# An antibody Fv against a bacterial HMA domain

The starting design is an antibody Fv that sits across the helices of a bacterial HMA domain-containing protein, touching it with both chains.

Target: MSEIEFYVPAMHCAHCIHTIKMELHELNGVRAVEADLSSKKVRVQYEAPATPESIEKLLVEINYPPQKA

Starting design: VH: EVQLVESGGGLVQPGGSLRLSCAASGFPFMVSHMNWVRQAPGKGLEWVGQIGSKYKDYTTHYAESVKGRFTISRDDSKNSLYLQMNSLKTEDTAVYYCARGLSGNPDSSYWGQGTTVTVSS VL: DIVMTQTPLSLSVTPGQPASISCKSSQSLVWPSSLTLLNWVLQKPGQSPQRLIYEISLRSSGVPDRFSGSGSGTDFTLKISRVEAEDVGVYYCMQDLSLPTFGQGTKLEIK

Folding the sequences together gives this model.
Amino acid sequence: MSEIEFYVPAMHCAHCIHTIKMELHELNGVRAVEADLSSKKVRVQYEAPATPESIEKLLVEINYPPQKA
Amino acid sequence: EVQLVESGGGLVQPGGSLRLSCAASGFPFMVSHMNWVRQAPGKGLEWVGQIGSKYKDYTTHYAESVKGRFTISRDDSKNSLYLQMNSLKTEDTAVYYCARGLSGNPDSSYWGQGTTVTVSS
Amino acid sequence: DIVMTQTPLSLSVTPGQPASISCKSSQSLVWPSSLTLLNWVLQKPGQSPQRLIYEISLRSSGVPDRFSGSGSGTDFTLKISRVEAEDVGVYYCMQDLSLPTFGQGTKLEIK
Repeated sequence: MSEIEFYVPAMHCAHCIHTIKMELHELNGVRAVEADLSSKKVRVQYEAPATPESIEKLLVEINYPPQKA
Repeated sequence: EVQLVESGGGLVQPGGSLRLSCAASGFPFMVSHMNWVRQAPGKGLEWVGQIGSKYKDYTTHYAESVKGRFTISRDDSKNSLYLQMNSLKTEDTAVYYCARGLSGNPDSSYWGQGTTVTVSS
Repeated sequence: DIVMTQTPLSLSVTPGQPASISCKSSQSLVWPSSLTLLNWVLQKPGQSPQRLIYEISLRSSGVPDRFSGSGSGTDFTLKISRVEAEDVGVYYCMQDLSLPTFGQGTKLEIK
């Protein structure tokens, strides 16, 4: 089990959190998603076949691109 | 804005075939589960089937009432969902809606306007 | 299959008065990452269905705040604080924890 954290500045409401959680769980291997509106952080627990690259790509595809904090 | 537009409905005899289409726009179609839902005249909503996103390898699932007769497919390059209906029965008469899966869909416009299929002699 | 049971199946309300619709699922709708996949769908007369509320209580875009959802696990409630003429239609609860299933529908009428 691995963990990665992203800074997602476009995440600004409960609707955004719901979307990010639901979409990331579409990837096989994503096990848990935590999101915090105040810090704009999304933390993902994952295993194969999910990778940091595939998680980031999906975030971009759903219009929540991660950025450097 | 999200838009889903169904087409291909019509009048068909029992045992016949129809192919329904759904044109989608305004959301990330490739990452969405897509559903067909139907409503017989004067009845409630009945789920027909689902096709998963590319991240679920486009796996399909069907209601028992249509399994083996209906086939769902999609073309992500055209943002299009399809329902091939074979061996149609009178009980398949309904308005057919395409619907985005609720996971990851924040908008109120989950449903198309529907296309009517009438199966009668 | 997850069975969704709505009560009442028909509701007649004086304009301006509150309304409440109950929905019970045959199993928990709790999903990973603290999500609960319970939705409310409204079909107005002559129209296609529209999602009203998702994840128990989140209103879809354009839905007035007089609509509120609550509940947990297997028991859920949709409330309309002040019913208006435009609220007439059939309300369905719906889950998509697994393959989607709908309640029987509750027809809301104005008396």

Every structure and every effect on binding here comes from computation, not experiment. Residues are numbered sequentially along each chain, not by an antibody scheme.

The light chain covers the target from A14 to H25: CDR-L2 and framework Y54 meet target A14, H15 and H18, while CDR-L1 surrounds target K21, M22 and H25 and reaches strand residue V33. Heavy H33, Y55 and K56 gather around target E26, L27 and N28. Heavy P28, V31 and Y55 touch the helix carrying target L58, E61 and I62, and heavy P106 in CDR-H3 rests on target H15.

## The long helix and its acidic end

Q: With heavy G104F and light S34T, is predicted binding to the target tightened or loosened?

A: Seemingly neither. Heavy G104 only grazes target H18, T19 and E23, whereas phenylalanine rests against T19. Light T34 turns a faint contact with target K21 into a hydrogen bond. The added contacts bring no clear benefit, and the starting design stays.

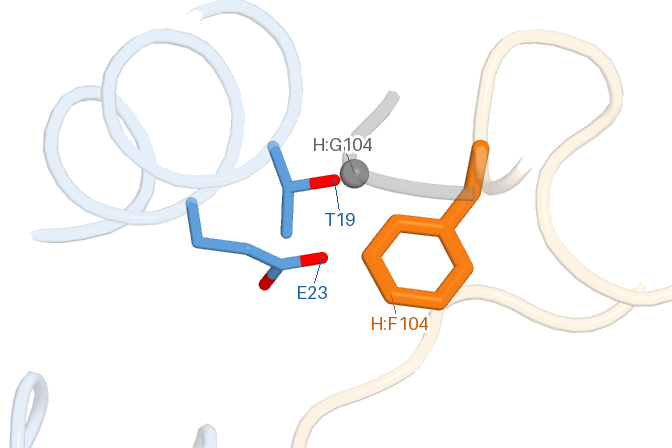
Heavy G104F near target T19 and E23, with the old binder laid onto the new pose, the old side chain gray, the new one orange and target residues blue. The close-ups each come from a single predicted structure, whose polar contacts are dashed; the text goes by what most predictions agree on, which may be fewer bonds.

Q: Will heavy H33R let the binder engage the target more strongly?

A: Yes, far more strongly, the prediction says. Histidine hydrogen-bonds to target E26; arginine still lies against that glutamate and forms a salt bridge with it. This swap comes alone, so the gain is its own, probably from giving the acid a fully charged partner. It is carried forward.

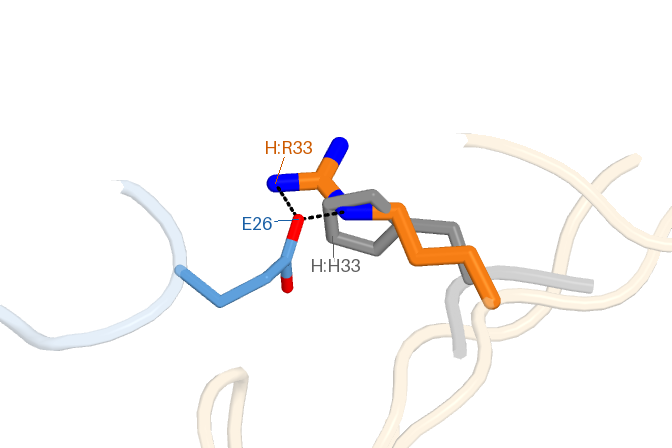
Heavy H33R beside target E26.

Q: Does the variant with heavy P28H and Y55R retain less predicted affinity than the best design so far?

A: Yes, far less. Beforehand, heavy P28 leans on target E61, while heavy Y55 hydrogen-bonds to E61 and lies against target L27 and L58. The variant cannot be placed reliably and is dropped. Arginine may suit those leucines poorly, but either swap could be responsible.

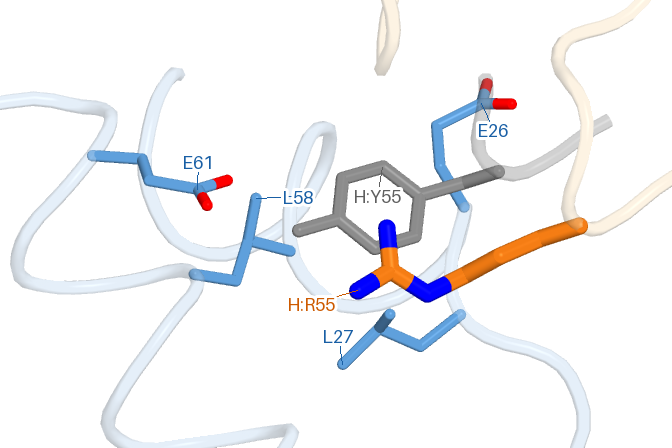
Heavy Y55R with target E26, L27, L58 and E61.

## The light chain along the histidines

Q: What does light L58I do to predicted affinity for the target?

A: It leaves it about unchanged. Leucine sits against target A14, while isoleucine only skims A14 and H15. Elsewhere, heavy S103 gains packing and a hydrogen bond with target E23, perhaps compensating. The swap is not kept.

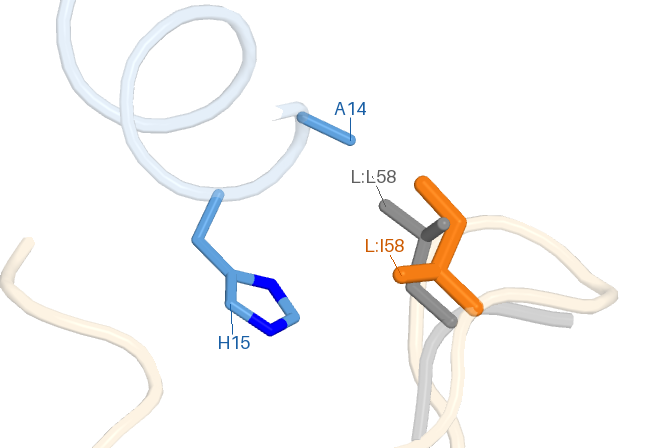
Light L58I beside target A14 and H15.

Q: With light E55L and R59G, is modelled binding tightened or loosened?

A: Loosened, by the look of it. Light L55 touches target H18 and M22 but cannot make glutamate's hydrogen bond to H18. Light position 59 goes from no stable contact to grazing target H15. Light S33, L37 and Y54 each lose some packing, and these losses may outweigh new contacts from heavy N105 and light L58. Neither swap stays.

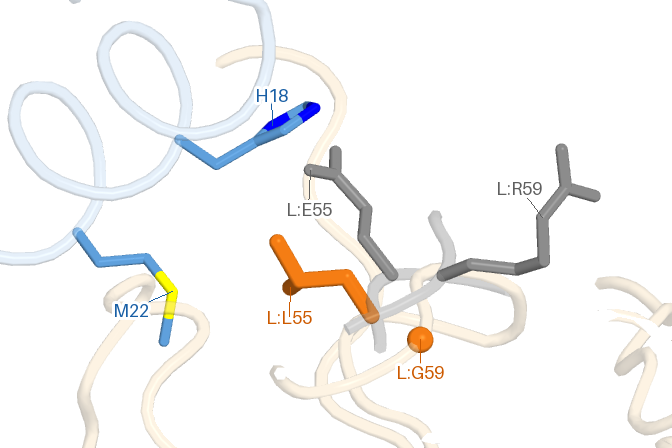
Light E55L and R59G with target H18 and M22.

Q: Will heavy M30L and light S33L let the binder engage the target more strongly?

A: No, far less strongly in the prediction. Heavy M30 hardly reaches target E61, but light S33 fits closely, hydrogen-bonding to target K21, H25 and the backbone of V33. Leucine is bulkier and has no hydroxyl, which makes it the likelier culprit. The variant yields no dependable pose to check this against and is set aside.

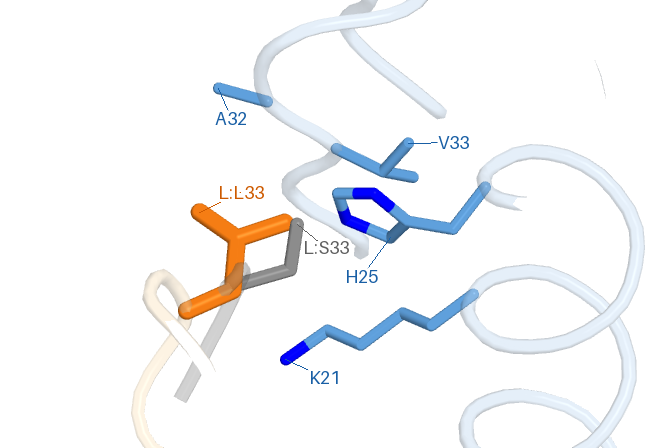
Light S33L among target K21, H25, A32 and V33.

## CDR-H1 and the edges of the site

Q: Does the variant with heavy V31F and light L58T retain less computed affinity than the best design so far?

A: Yes, it retains far less. Heavy V31 nestles against target L58 and E61, and light L58 against target A14. Phenylalanine may crowd the first site, or threonine may cover the second poorly. The variant's placement is too uncertain to say, and both swaps are discarded.

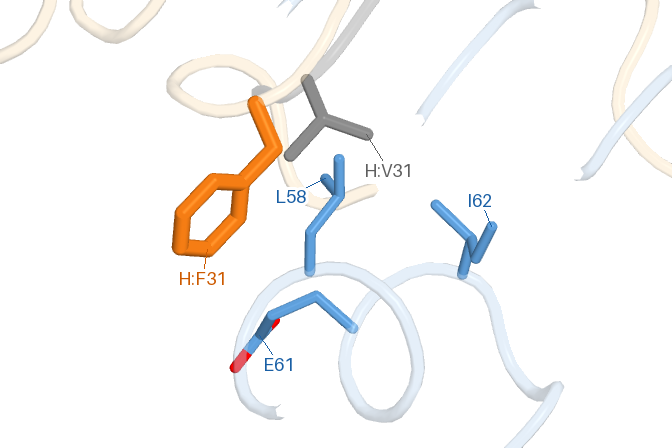
Heavy V31F with target L58, E61 and I62.

Q: What do heavy V31R and P106H do to predicted affinity?

A: They raise it. Heavy R31 keeps valine's contact with target L58 and adds salt bridges to target E23 and E61. Heavy H106 trades proline's packing against target H15 for a slight touch on T19. Heavy K54 loses both a salt bridge to target E61 and an unfavorable approach to target K57. The arginine's charge pairing plausibly drives the gain, though this step does not isolate it. Both swaps are carried forward.

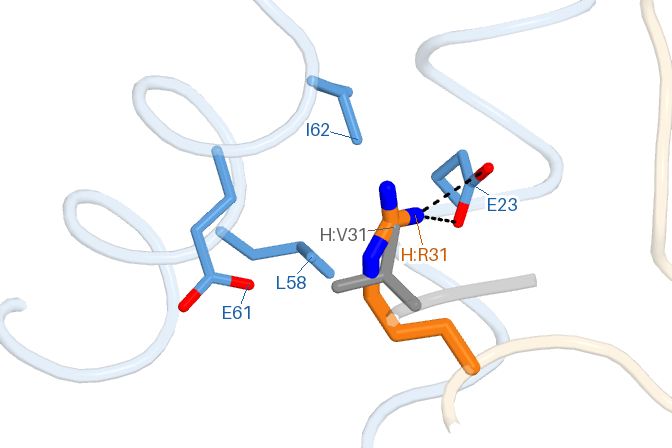
Heavy V31R with target E23, L58, E61 and I62.

Q: With heavy R31K and light P32G, is binding predicted to tighten or loosen?

A: To loosen, and greatly. Heavy R31 spans target E23 and E61, while light P32 just brushes target H25 and R31. No trustworthy pose emerges for the variant. Lysine may be less able to bridge two acids, or glycine may make CDR-L1 too flexible. Neither is adopted.

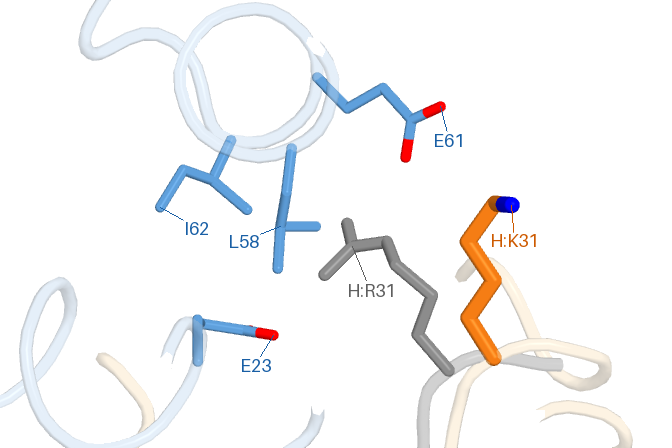
Heavy R31K with target E23, L58, E61 and I62, the variant laid onto the earlier design's pose.

Q: Will heavy H106F and light L58T let the binder engage the target more strongly?

A: No, it is expected to engage far less strongly. Heavy position 106 stays marginal, grazing target E23 instead of T19. Light L58 by now covers target A14, H15 and H18, whereas threonine holds no lasting contact. Losing that nonpolar cover is a reasonable explanation, and the pair is rejected.

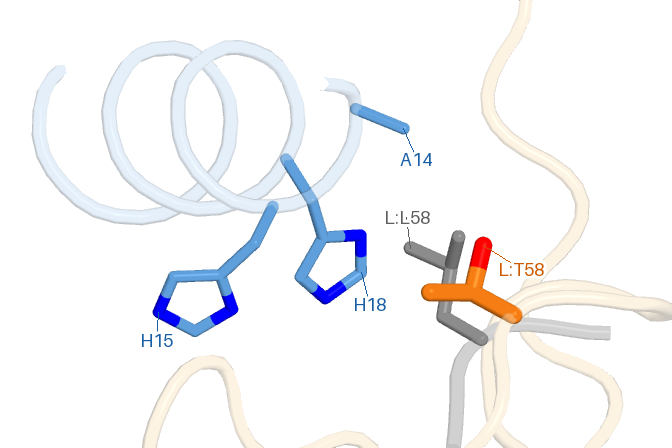
Light L58T with target A14, H15 and H18.

## Around target H18, M22 and E26

Q: Does the variant with heavy S53I and light E55S retain less predicted affinity than the best design so far?

A: Yes, far less. Heavy I53 presses on target E26 without serine's hydrogen bond, and light S55 scarcely reaches target H18, to which glutamate was bonded. Heavy R31 also loses its salt bridge to target E23. These polar losses probably add up, and neither swap is kept.

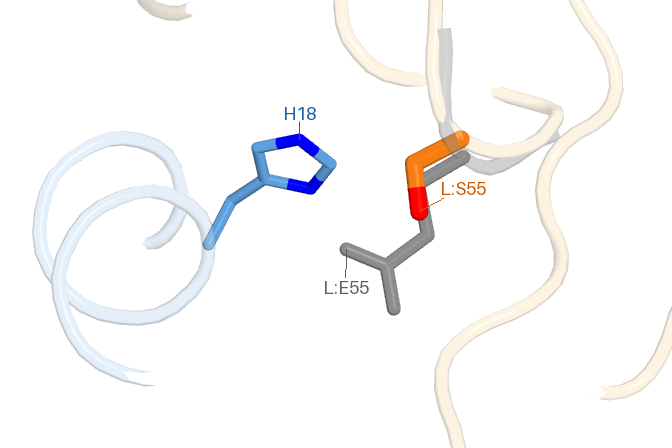
Light E55S beside target H18.

Q: What do light L35I and L37Y do to computed affinity?

A: They lower it sharply. Both leucines lie against target M22, and light L35 also meets target K21. A branch nearer the backbone and a large ring may spoil this snug patch, but the variant has no reliable placement to show it. The leucines stay.

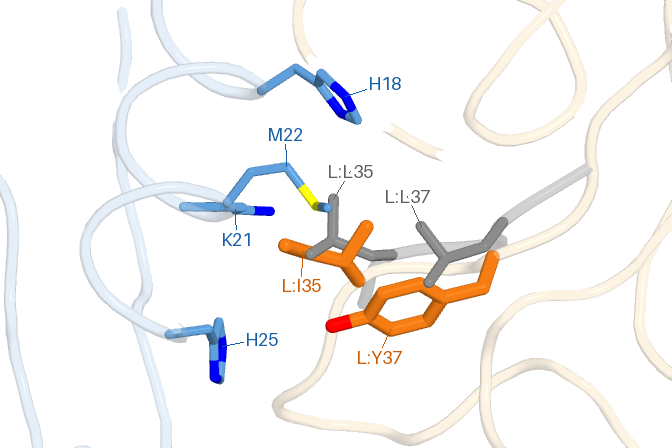
Light L35I and L37Y with target H18, K21, M22 and H25.

Q: With heavy N105F and light L35I, is modelled binding tightened or loosened?

A: Loosened, it appears. Light I35 keeps leucine's contacts with target K21 and M22. Heavy F105 settles against target E23, which asparagine only brushed. A nonpolar ring beside a charged group may be costly, though the contacts alone do not explain the drop. The best design so far stands.

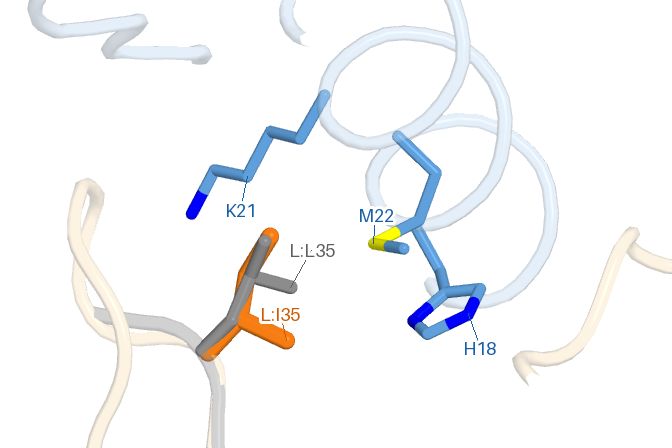
Light L35I with target H18, K21 and M22.

Q: Will light S33I and L37N let the binder engage the target more strongly?

A: No, predicted engagement is far weaker. The swaps remove the small hydroxyl side chain beside target K21, H25 and V33, and put a polar amide where leucine met target M22. Either could hurt, and the variant's pose is too doubtful to separate them. Both are dropped.

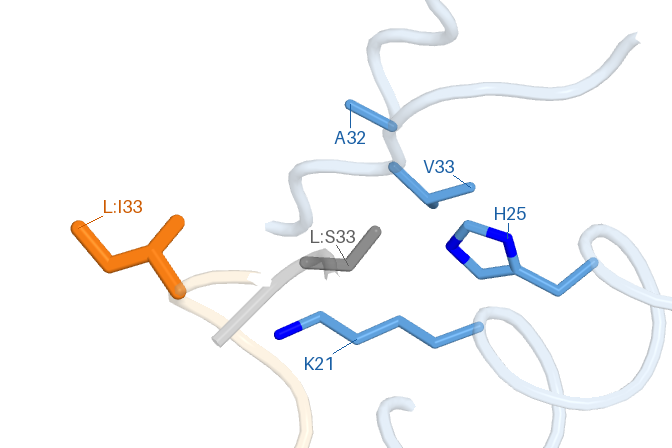
Light S33I with target K21, H25, A32 and V33, the variant laid onto the earlier design's pose.

## CDR-H2 and the light-chain flank

Q: Does the variant with heavy S53H and light Y54Q retain less modelled affinity than the best design so far?

A: Yes, it retains less. Heavy H53 preserves the hydrogen bond to target E26. Light Q54 still touches target H18 but gives up tyrosine's packing and hydrogen bond with H15. Heavy R31 loses its bridge to target E23, and heavy Y55 its packing on target E26 and L27, so both chains may contribute. Neither swap is retained.

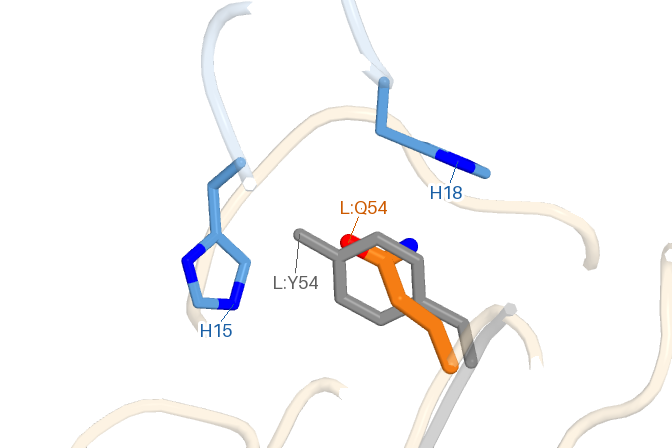
Light Y54Q beside target H15 and H18.

Q: What do heavy K56P and light L58Y do to predicted affinity?

A: They lower it greatly. Heavy K56 lies along target E26 and hydrogen-bonds to target N28 and the H25 backbone. The variant sits differently, with heavy P56 against target P49 and light Y58 off the target A14, H15 and H18 patch. Lost bonds or the bulkier ring could prompt the move. The pair is discarded.

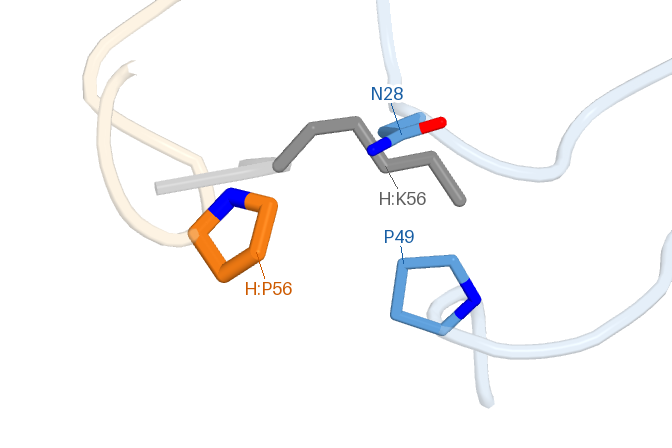
Heavy K56P with target N28 and P49, the old binder laid onto the new pose.

## CDR-H3 and CDR-L1

Q: With heavy N105G and light W31N, is computed binding tightened or loosened?

A: Tightened, by the look of it. Heavy G105 grazes target H18 and T19 instead of E23. Light N31 only skims target H25, where tryptophan covered M22 and H25. Light L35 gains contact with target H18, while light E55 loses its hydrogen bond there. The contacts do not readily explain the gain; smaller residues may let the loops settle. Both swaps are carried forward.

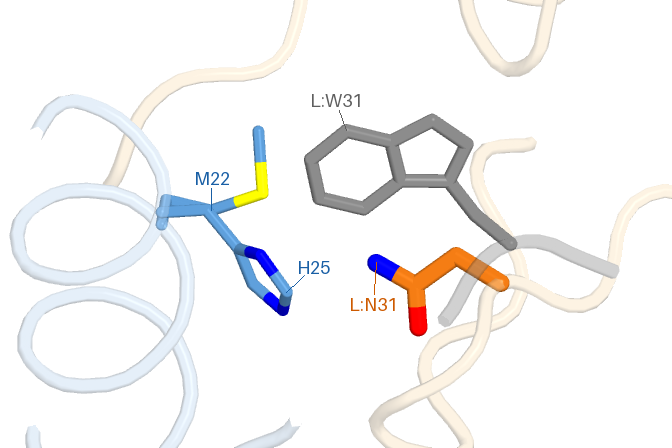
Light W31N beside target M22 and H25.

Q: Will light S33Q and L37Q let the binder engage the target more strongly?

A: No, far less strongly, as modelled. Light Q33 keeps hydrogen bonds to target K21 and H25 but loses serine's packing and backbone bond with target V33. Light Q37 still meets target M22, though with a polar group that probably suits methionine less well than leucine does. Neither swap stays.

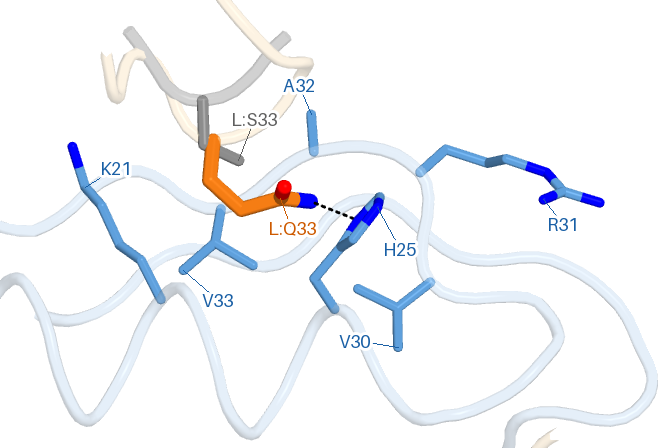
Light S33Q with target K21, H25, V30, R31, A32 and V33.

## The whole interface

The best design overall carries heavy V31R, H33R, N105G and P106H with light W31N. It has a confidently modelled interface and is predicted to bind far better than the start.

Final design: VH: EVQLVESGGGLVQPGGSLRLSCAASGFPFMRSRMNWVRQAPGKGLEWVGQIGSKYKDYTTHYAESVKGRFTISRDDSKNSLYLQMNSLKTEDTAVYYCARGLSGGHDSSYWGQGTTVTVSS VL: DIVMTQTPLSLSVTPGQPASISCKSSQSLVNPSSLTLLNWVLQKPGQSPQRLIYEISLRSSGVPDRFSGSGSGTDFTLKISRVEAEDVGVYYCMQDLSLPTFGQGTKLEIK

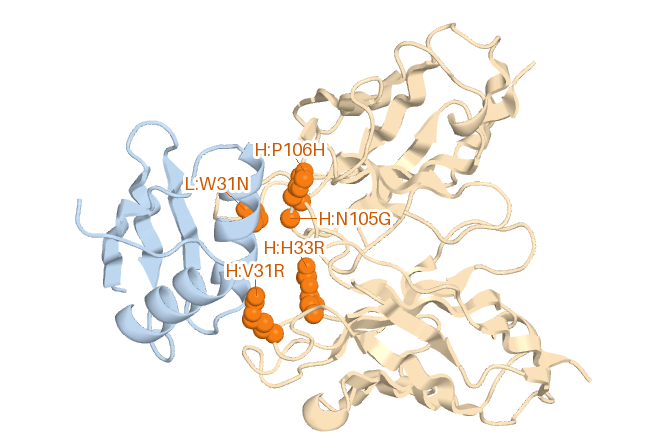
The whole final complex, with the target pale blue, the binder pale orange and side chains that differ from the start as orange spheres.

The predictions favor positive charge facing the target's glutamates. Heavy R31 bridges target E23 and E61. Arginine at heavy position 33 gives the only gain traced to a single swap, although its salt bridge to target E26 is not among the final contacts. There, heavy S53 hydrogen-bonds to E26, while heavy Y55, K56 and D57 hold the target stretch from H25 to N28.

On the light chain, they favor a small hydroxyl side chain at position 33, reaching target H25 and the V33 backbone, and leucines at 35 and 37 against target M22. Tyrosine at light 54 and leucine at light 58 cover the patch formed by target A14, H15 and H18, with isoleucine tolerated at 58. Light E55 stays against target H18, though its hydrogen bond appears dispensable.

The predictions discourage larger residues at light 33, polar or aromatic ones at light 37 and 58, and disturbance of the CDR-H2 contacts, though all these warnings rest on paired swaps. Extra bulk is no sure help: no variant adding phenylalanine improves predicted binding, while shrinking heavy 105 and light 31 together does.